The target is a DUF3168 domain-containing protein from Laribacter hongkongensis, and the sequence used here may be a single domain of it.

Target sequence: MASPEEKLVAAVSPLCAGRLFPDFAPLGTLRPYAIWQQVGGTDVVFVDGDTADQLGVRFQIEVWADTRQQASMLMRQIAATLSAPPVLAESQGGAAARTDDANLRGSMQDFIIWGDA

The binder is a nanobody (VHH), which starts as: QVQLQESGGGLVQAGGSLRLSCKASGIIFSRYFFTWYRQAPGKERELVALIYVGGITFTVDSVKGRFTISRDNVQNTVYLEMNNLKPEDTAVYYCNAHLQGTELDYWGQGTQVTVSS

Predicted structure:
């Protein structure tokens, strides 16, 4: 029953009290929060006949917090949770630090999540 | 002009049930994801449940198994089914509509839920 998006939501939303949003969070969202984007050109479709209905989706996840330590800790929790059963996501590179004009601190990392199409 | 109108609140005894409705007008409903928030006196507004554009849902642990969020894209209405209500669920419940792909959101005026012991 679980699509890649369903797996992402189930694993990540509890870590940020449900403050997980596609693309953008509403202005003024309490910290910490997370956003995701499906990044194009990274879907992998198995061509053996046994797994044709599986989809690999590359998600870029960003977390935003009041301090760099908070952002880094939340991203480490997200990565650990996504890499463990039942999701078993493939981490793509290390987390990258982000900063915005509102003095928030961010962390960004990509993951490949496999699930039903 | 965007309008969100919550209804269905009221006074109910502990263990009872209510269904909240949020009727949206002035938007292309299918482009929004919706969140129910609640705010008890003297507390910060907290996320209760969220339903994404594709129908994936999240519900916070304190109400998991008791509250269910759903959406009807034909009737342009979001629901919060609340069962086994407890005095700590007493709050003003707000509907929030978030236009996916932007920071833009809209709030309803709220509906009072009061759970007596």
């Amino acid at each position: 029953m679980a699509s890649p998006e369903e797996k992402l939501v189930a694993a990540v939303s509890p870590l940020c009290a449900g403050r997980l949003f596609p693309d953008f969070a509403p202005l003024g969202t309490l910290r910490p929060y997370a956003i995701w984007q499906q990044v194009g050109g990274t879907d992998v479709v198995f061509v053996d006949g046994d797994t044709a209905d599986q989809l690999g989706v590359r998600f870029q996840i960003e977390v935003w917090a009041d301090t760099r330590q908070q952002a880094s800790m939340l991203m480490r929790q997200i990565a650990a949770t996504l890499s463990a059963p039942p999701v078993l996501a493939e981490s793509q590179g290390g987390a990258a630090a982000r900063t915005d004009d509102a003095n928030l601190r961010g962390s960004m990392q990509d993951f490949i999540i496999w699930g039903d199409a | 002009q965007v309008q969100l109108q919550e209804s269905g609140g009221g006074l109910v005894q502990a263990g009872g049930s209510l269904r909240l409705s949020c009727k949206a007008s002035g938007i292309i409903f299918s482009r929004y994801f919706f969140t129910w928030y609640r705010q008890a006196p003297g507390k910060e507004r907290e996320l209760v449940a969220l339903i994404y554009v594709g129908g994936i849902t999240f519900t916070v642990d304190s109400v998991k198994g008791r509250f269910t969020i759903s959406r009807d894209n034909v009737q342009n209405t979001v629901y919060l089914e609340m069962n086994n209500l407890k005095p700590e669920d007493t709050a003003v419940y707000y509907c929030n509509a978030h236009l996916q792909g932007t920071e833009l959101d809209y709030w309803g005026q709220g509906t009072q839920v009061t759970v007596s012991s």

Numbering runs sequentially along each chain, without an antibody scheme. The site on the target combines helix residues (E5, E6, V9, S13, P14), strand residues (L20, F21, P22, W36) and loops that include G18, R19, D23 to P26 and L30. All structures and binding outcomes here come from computation, and none has been measured. Each candidate is made from the running best and compared with it, beginning with the starting design.

## Candidate 1

Problem: What does F33I/Y52R, replacing aromatic rings in the binder's CDR1 and CDR2, do?

Solution: It is computed to be strongly unfavorable. Binder F33 normally rests on target F21 and P22, while binder Y52 meets target V9, P22 and W36 and hydrogen-bonds to the L20 backbone. The candidate has no reliable pose. A charge may suit this nonpolar patch poorly, but the two changes cannot be separated.

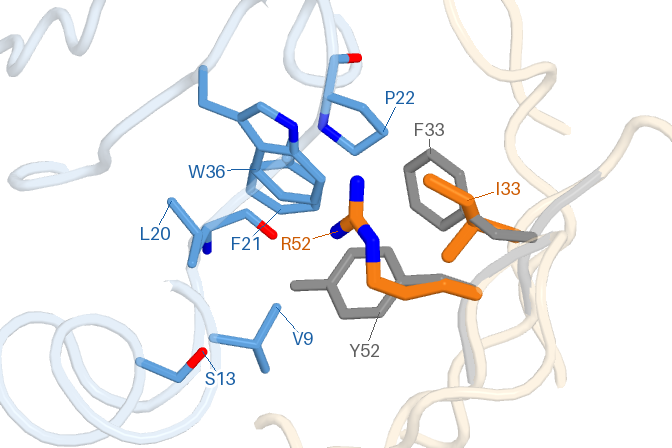
F33I/Y52R is laid onto the earlier pose near target V9, F21, P22 and W36, with old side chains gray, new ones orange and target residues blue. Dashes in these pictures mark polar contacts in a single prediction; the text goes by what most predictions agree on, which may be fewer bonds.

## Candidate 2

Problem: How does T57V, trading a hydroxyl for a methyl in CDR2, fare?

Solution: The change is computed to be neutral. Either side chain only grazes target V9, so the hydroxyl probably adds little. The binder keeps T57.

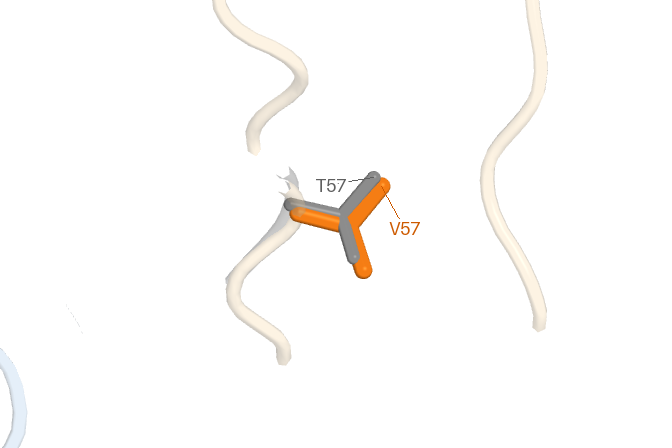
T57V is shown, with no target residue near enough to draw.

## Candidate 3

Problem: What follows from H98L in CDR3?

Solution: This is computed to be unfavorable. Histidine lies against target A25 and P26, whereas leucine reaches only P26. A new hydrogen bond from the binder's G101 backbone to target D23 does not compensate, suggesting that the flat ring fits this loop better.

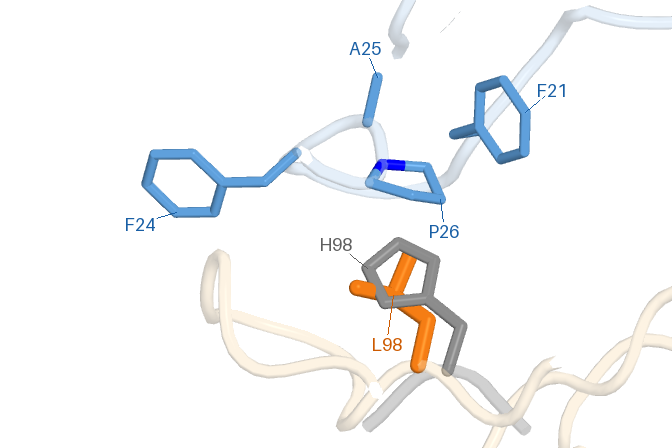
H98L appears beside target F21, F24, A25 and P26.

## Candidate 4

Problem: What if Y52T/H98V puts small, branched residues in CDR2 and CDR3?

Solution: The pair is computed to be strongly unfavorable, and the binder cannot be placed with confidence. It gives up one ring against target V9, P22 and W36 and another against target A25 and P26. Shrinking both may leave too little packing.

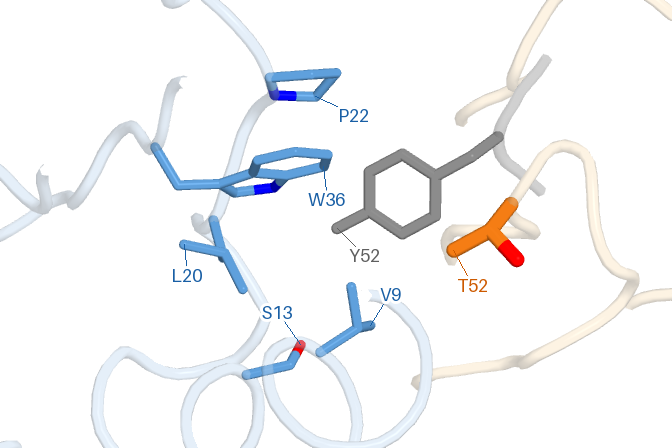
Y52T is shown among target V9, L20, P22 and W36.

## Candidate 5

Problem: How does the design respond to Y52L/F58N, both in CDR2?

Solution: The result is computed to be strongly unfavorable. Of tyrosine's partners, leucine keeps only target P22. Binder F58 covers target S13, P14 and G18; asparagine instead touches V9 and hydrogen-bonds to S13 and the G18 backbone. Those bonds, and new contacts elsewhere with target F21 and F24, apparently cannot replace the lost packing.

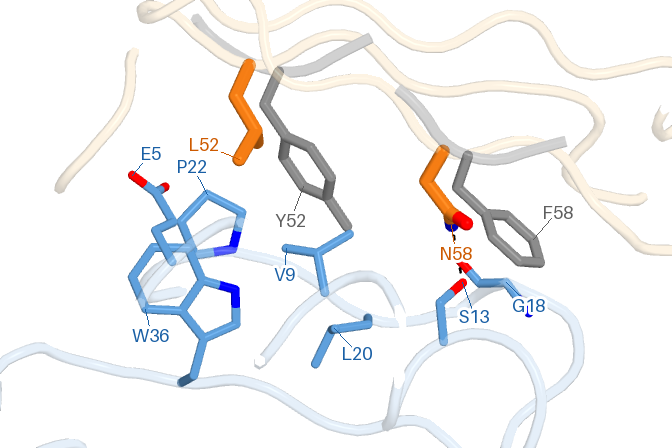
Y52L/F58N is drawn with target V9, S13, G18, P22 and W36.

## Candidate 6

Problem: What is the effect of Q100L in CDR3?

Solution: It is computed to be strongly unfavorable. Glutamine sits against target P22, and with leucine no dependable pose emerges. Leucine might seem a natural partner for proline, but the position may need glutamine's slender reach or polar tip.

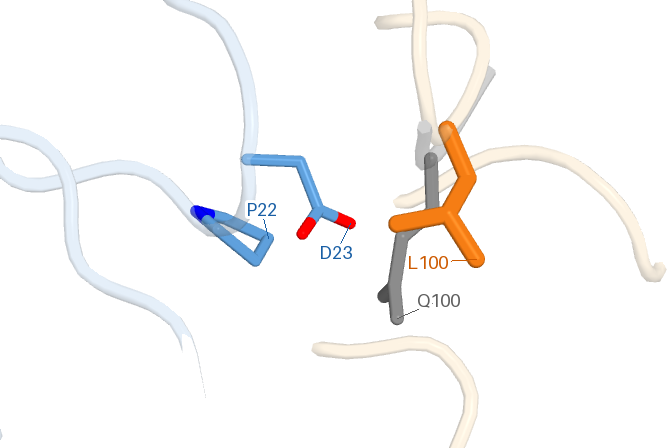
Q100L is shown next to target P22 and D23.

## Candidate 7

Problem: What happens with L50V/G101P, in CDR2 and CDR3?

Solution: Together they are computed to be strongly unfavorable. Both positions touch the target only lightly, before and after, yet other contacts shift. Binder Y52 leaves target P22 for S13, binder I56 leaves target E5 for A10, and binder H98 loses target A25. The shorter side chain or the stiffer loop could be reseating the binder.

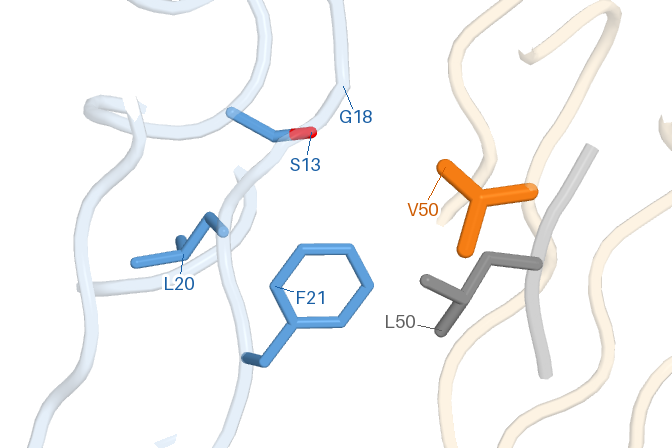
L50V appears with target S13, G18, L20 and F21.

## Candidate 8

Problem: What does adding a side chain to CDR3 through G101I do?

Solution: The change is computed to be unfavorable. Glycine skims target P22, D23 and F24, while isoleucine brushes only F24. Although binder Q100 gains a hydrogen bond to target D23, the loop may depend on glycine's small size or flexibility.

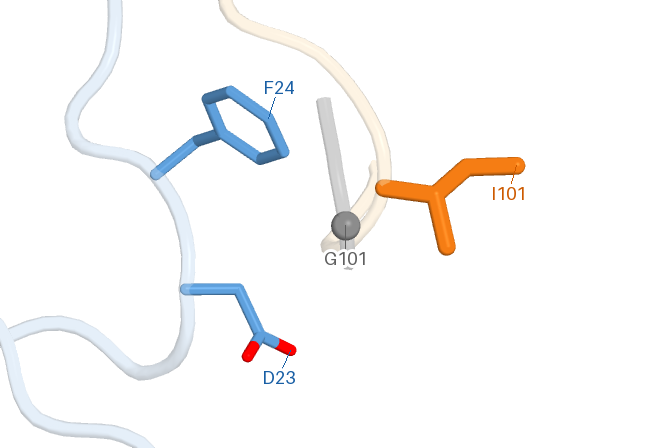
G101I is drawn beside target D23 and F24.

## Candidate 9

Problem: How does Q100I in CDR3 compare with the running best?

Solution: It is computed to be strongly unfavorable. The glutamine against target P22 is gone, and the pose becomes uncertain. Leucine behaves the same way, which suggests that branched hydrocarbons suit this position poorly.

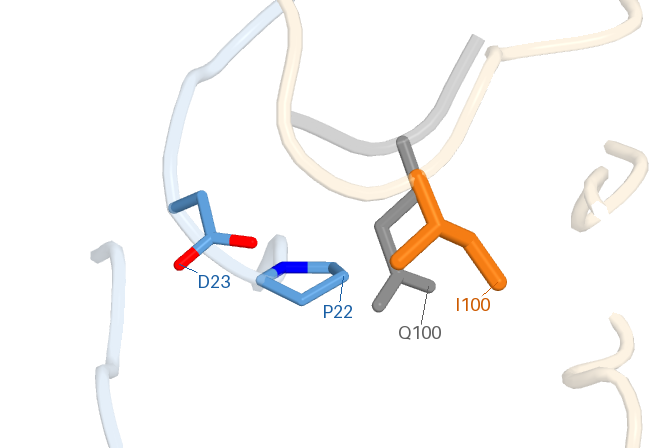
Q100I is shown with target P22 and D23.

## Candidate 10

Problem: What comes of removing a CDR3 charge with E103S?

Solution: This is computed to be neutral, and it is not kept. Side-chain packing moves from target F24 to L27, while the backbone hydrogen bond with L27 persists. A bond between backbones needs no particular side chain, which may explain the tolerance.

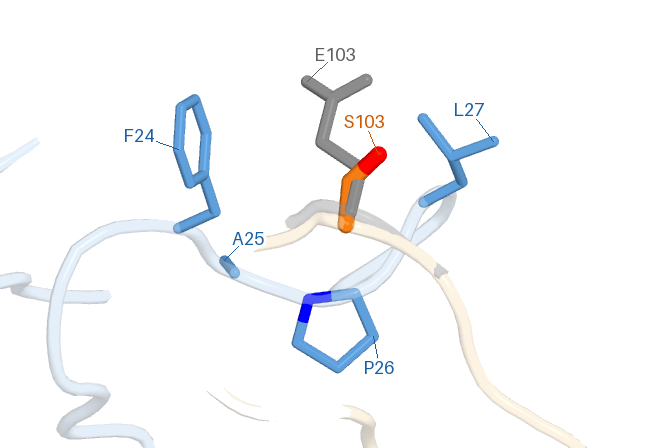
E103S appears along target F24, A25, P26 and L27.

## Candidate 11

Problem: Where does H98Y/D105L, both in CDR3, take the design?

Solution: The combination is computed to be strongly unfavorable. Both original residues lean on target P26, and their replacements yield no trustworthy pose. Tyrosine may crowd the target loop, or aspartate may help shape CDR3, but neither idea is tested alone.

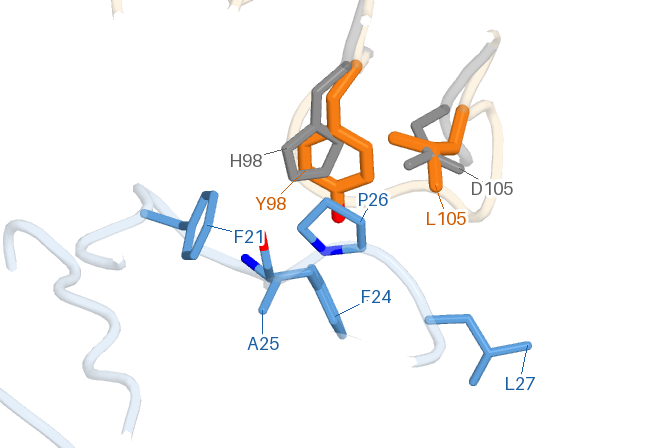
H98Y/D105L is laid onto the earlier pose near target F24, A25 and P26.

## Candidate 12

Problem: What about Y52I/Q100D, spanning CDR2 and CDR3?

Solution: It is computed to be strongly unfavorable, with no clear placement of the binder. Both changes replace residues that rest on target P22. Aspartate is shorter than glutamine and might be repelled by nearby target D23, though isoleucine could also contribute.

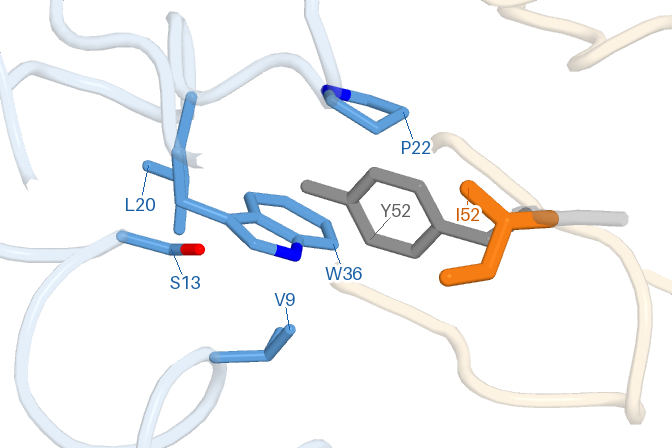
Y52I is laid onto the earlier pose among target V9, L20, P22 and W36.

## Candidate 13

Problem: What does Y52L in CDR2 do on its own?

Solution: Alone, it is computed to be neutral. Leucine holds target P22 but loses V9, W36 and the L20 hydrogen bond. Binder E44, L47 and H98 gain contacts with target L30, F21 and F24 respectively, perhaps compensating. This points to F58N as the damaging change in candidate 5, at least alongside Y52L. The starting design remains the running best.

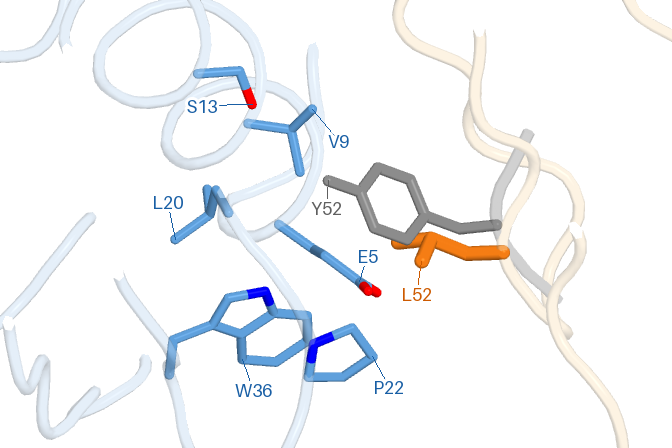
Y52L is drawn with target V9, L20, P22 and W36.

## Candidate 14

Problem: How does T57S/E103R, trimming a CDR2 residue and reversing a CDR3 charge, turn out?

Solution: The pair is computed to be favorable and becomes the running best. Serine, like threonine, only grazes target V9. Arginine keeps the packing against target F24 but loses the backbone bond with L27, so these contacts do not explain the gain. A positive charge may suit a loop carrying target D23, but neither change can be credited alone.

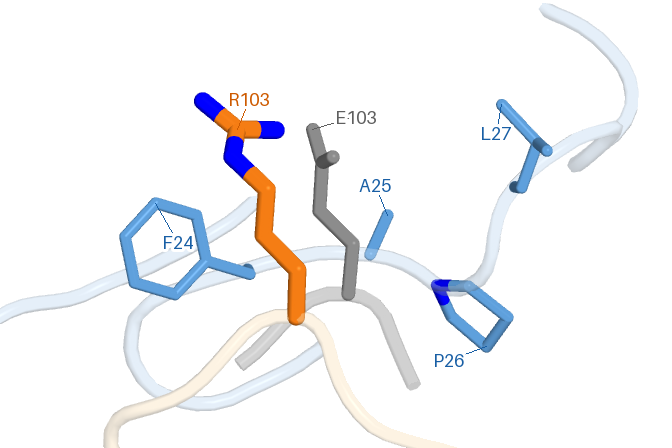
E103R is shown beside target F24, A25, P26 and L27.

## Candidate 15

Problem: With T57S/E103R in place, what does G54S in CDR2 do?

Solution: It is computed to be favorable and is carried forward. Glycine makes no lasting contact, whereas serine hydrogen-bonds to target E5. A hydroxyl is a good donor for a carboxylate, and this added link to the helix probably explains the gain.

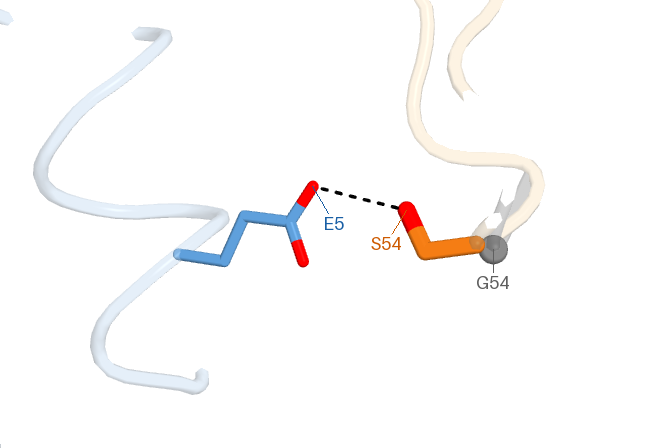
G54S appears with target E5.

## Candidate 16

Problem: What results from F33E/F58L, in CDR1 and CDR2?

Solution: The outcome is computed to be neutral, and neither change is kept. Glutamate scarcely reaches target F21 and P22, where the ring sits closely. Leucine retains target S13 and trades P14 and G18 for V9. Elsewhere, contacts form with target L20 and L27, while binder H98 loses target F24 and binder G101 loses its bond to target D23. Gains and losses may cancel.

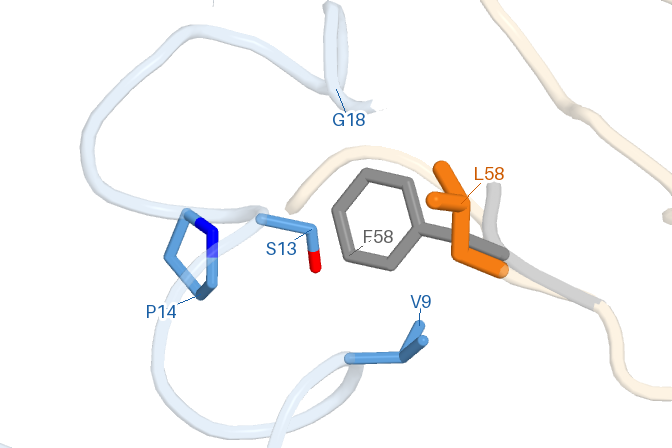
F58L is drawn among target V9, S13, P14 and G18.

## Candidate 17

Problem: How does F58H/R103F, in CDR2 and CDR3, perform?

Solution: It is computed to be unfavorable. Histidine keeps target S13 and P14 but loses G18, and phenylalanine only brushes target F24, against which arginine packs. The cost could lie in either weakened contact or in the lost positive charge.

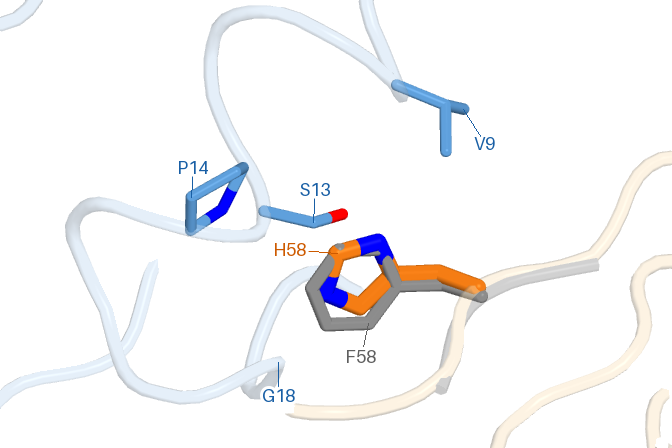
F58H is shown with target V9, S13, P14 and G18.

## Candidate 18

Problem: What happens when I56V shortens a CDR2 side chain?

Solution: The change is computed to be neutral. Valine meets target E5, E6 and V9 just as isoleucine does, so the extra carbon seems dispensable. The binder keeps I56.

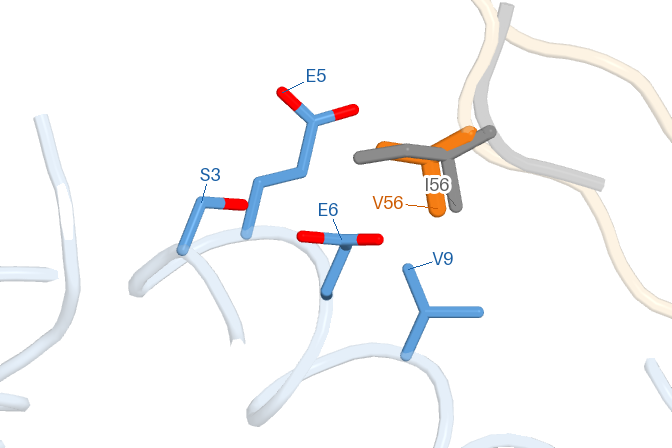
I56V appears beside target S3, E5, E6 and V9.

## Candidate 19

Problem: What does adding a hydroxyl in CDR1 through F33Y do?

Solution: It is computed to be neutral and is not adopted. The ring stays against target F21 and P22, and the hydroxyl bonds to the target's F24 backbone. Binder H98 loses target A25, however, which may offset the new bond.

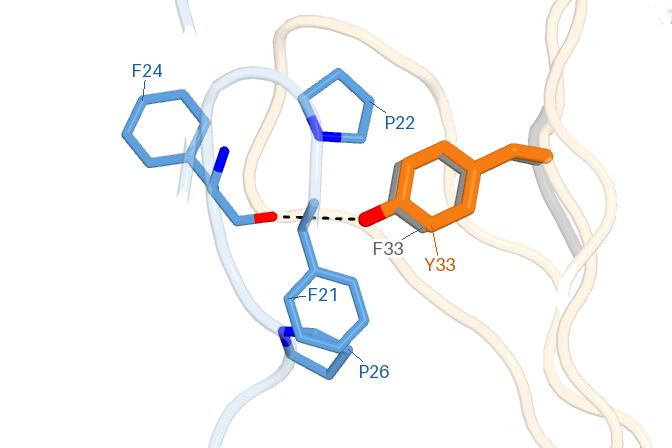
F33Y is drawn with target F21, P22, F24 and P26.

## The resulting design

The best design overall carries G54S/T57S/E103R. Relative to the start it is computed to be strongly favorable, and its interface is predicted with confidence.

Final sequence: QVQLQESGGGLVQAGGSLRLSCKASGIIFSRYFFTWYRQAPGKERELVALIYVSGISFTVDSVKGRFTISRDNVQNTVYLEMNNLKPEDTAVYYCNAHLQGTRLDYWGQGTQVTVSS

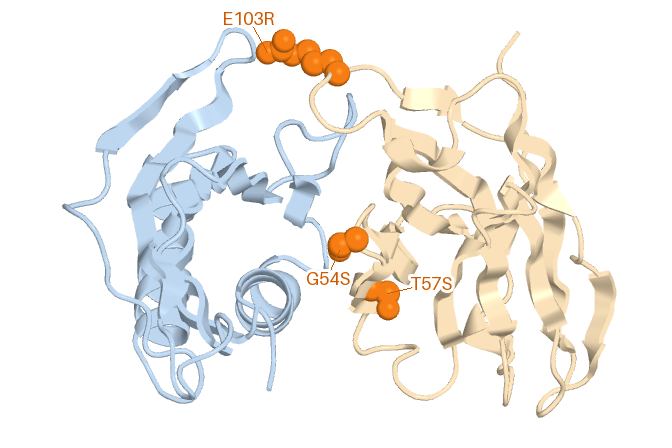
The whole final complex shows the target in pale blue, the binder in pale orange and the side chains that differ from the start as orange spheres.

## What this target wants

The predictions favor nonpolar cover over the target's helix and strand. Binder F33, L47, L50 and Y52 gather around target F21 and P22, binder I56 lies on target E5, E6 and V9, and binder F58 covers target S13, P14 and G18. There is some latitude: the binder tolerates leucine at 52, valine at 56, tyrosine at 33 and the pair F33E/F58L. Position 58 appears to prefer a hydrophobic residue, although its replacements are tested only in pairs.

Along the target's P22 to P26 stretch, the predictions favor keeping the binder's histidine at 98, glutamine at 100 and glycine at 101. Branched hydrophobic replacements are best avoided there, above all at 100. The computed gains come from a small hydrogen-bond donor at binder position 54, facing target E5, and from serine at 57 together with arginine at 103. An added hydrogen bond seems to help when it leaves the existing packing intact, and the predictions give no reason to trade packing away for one.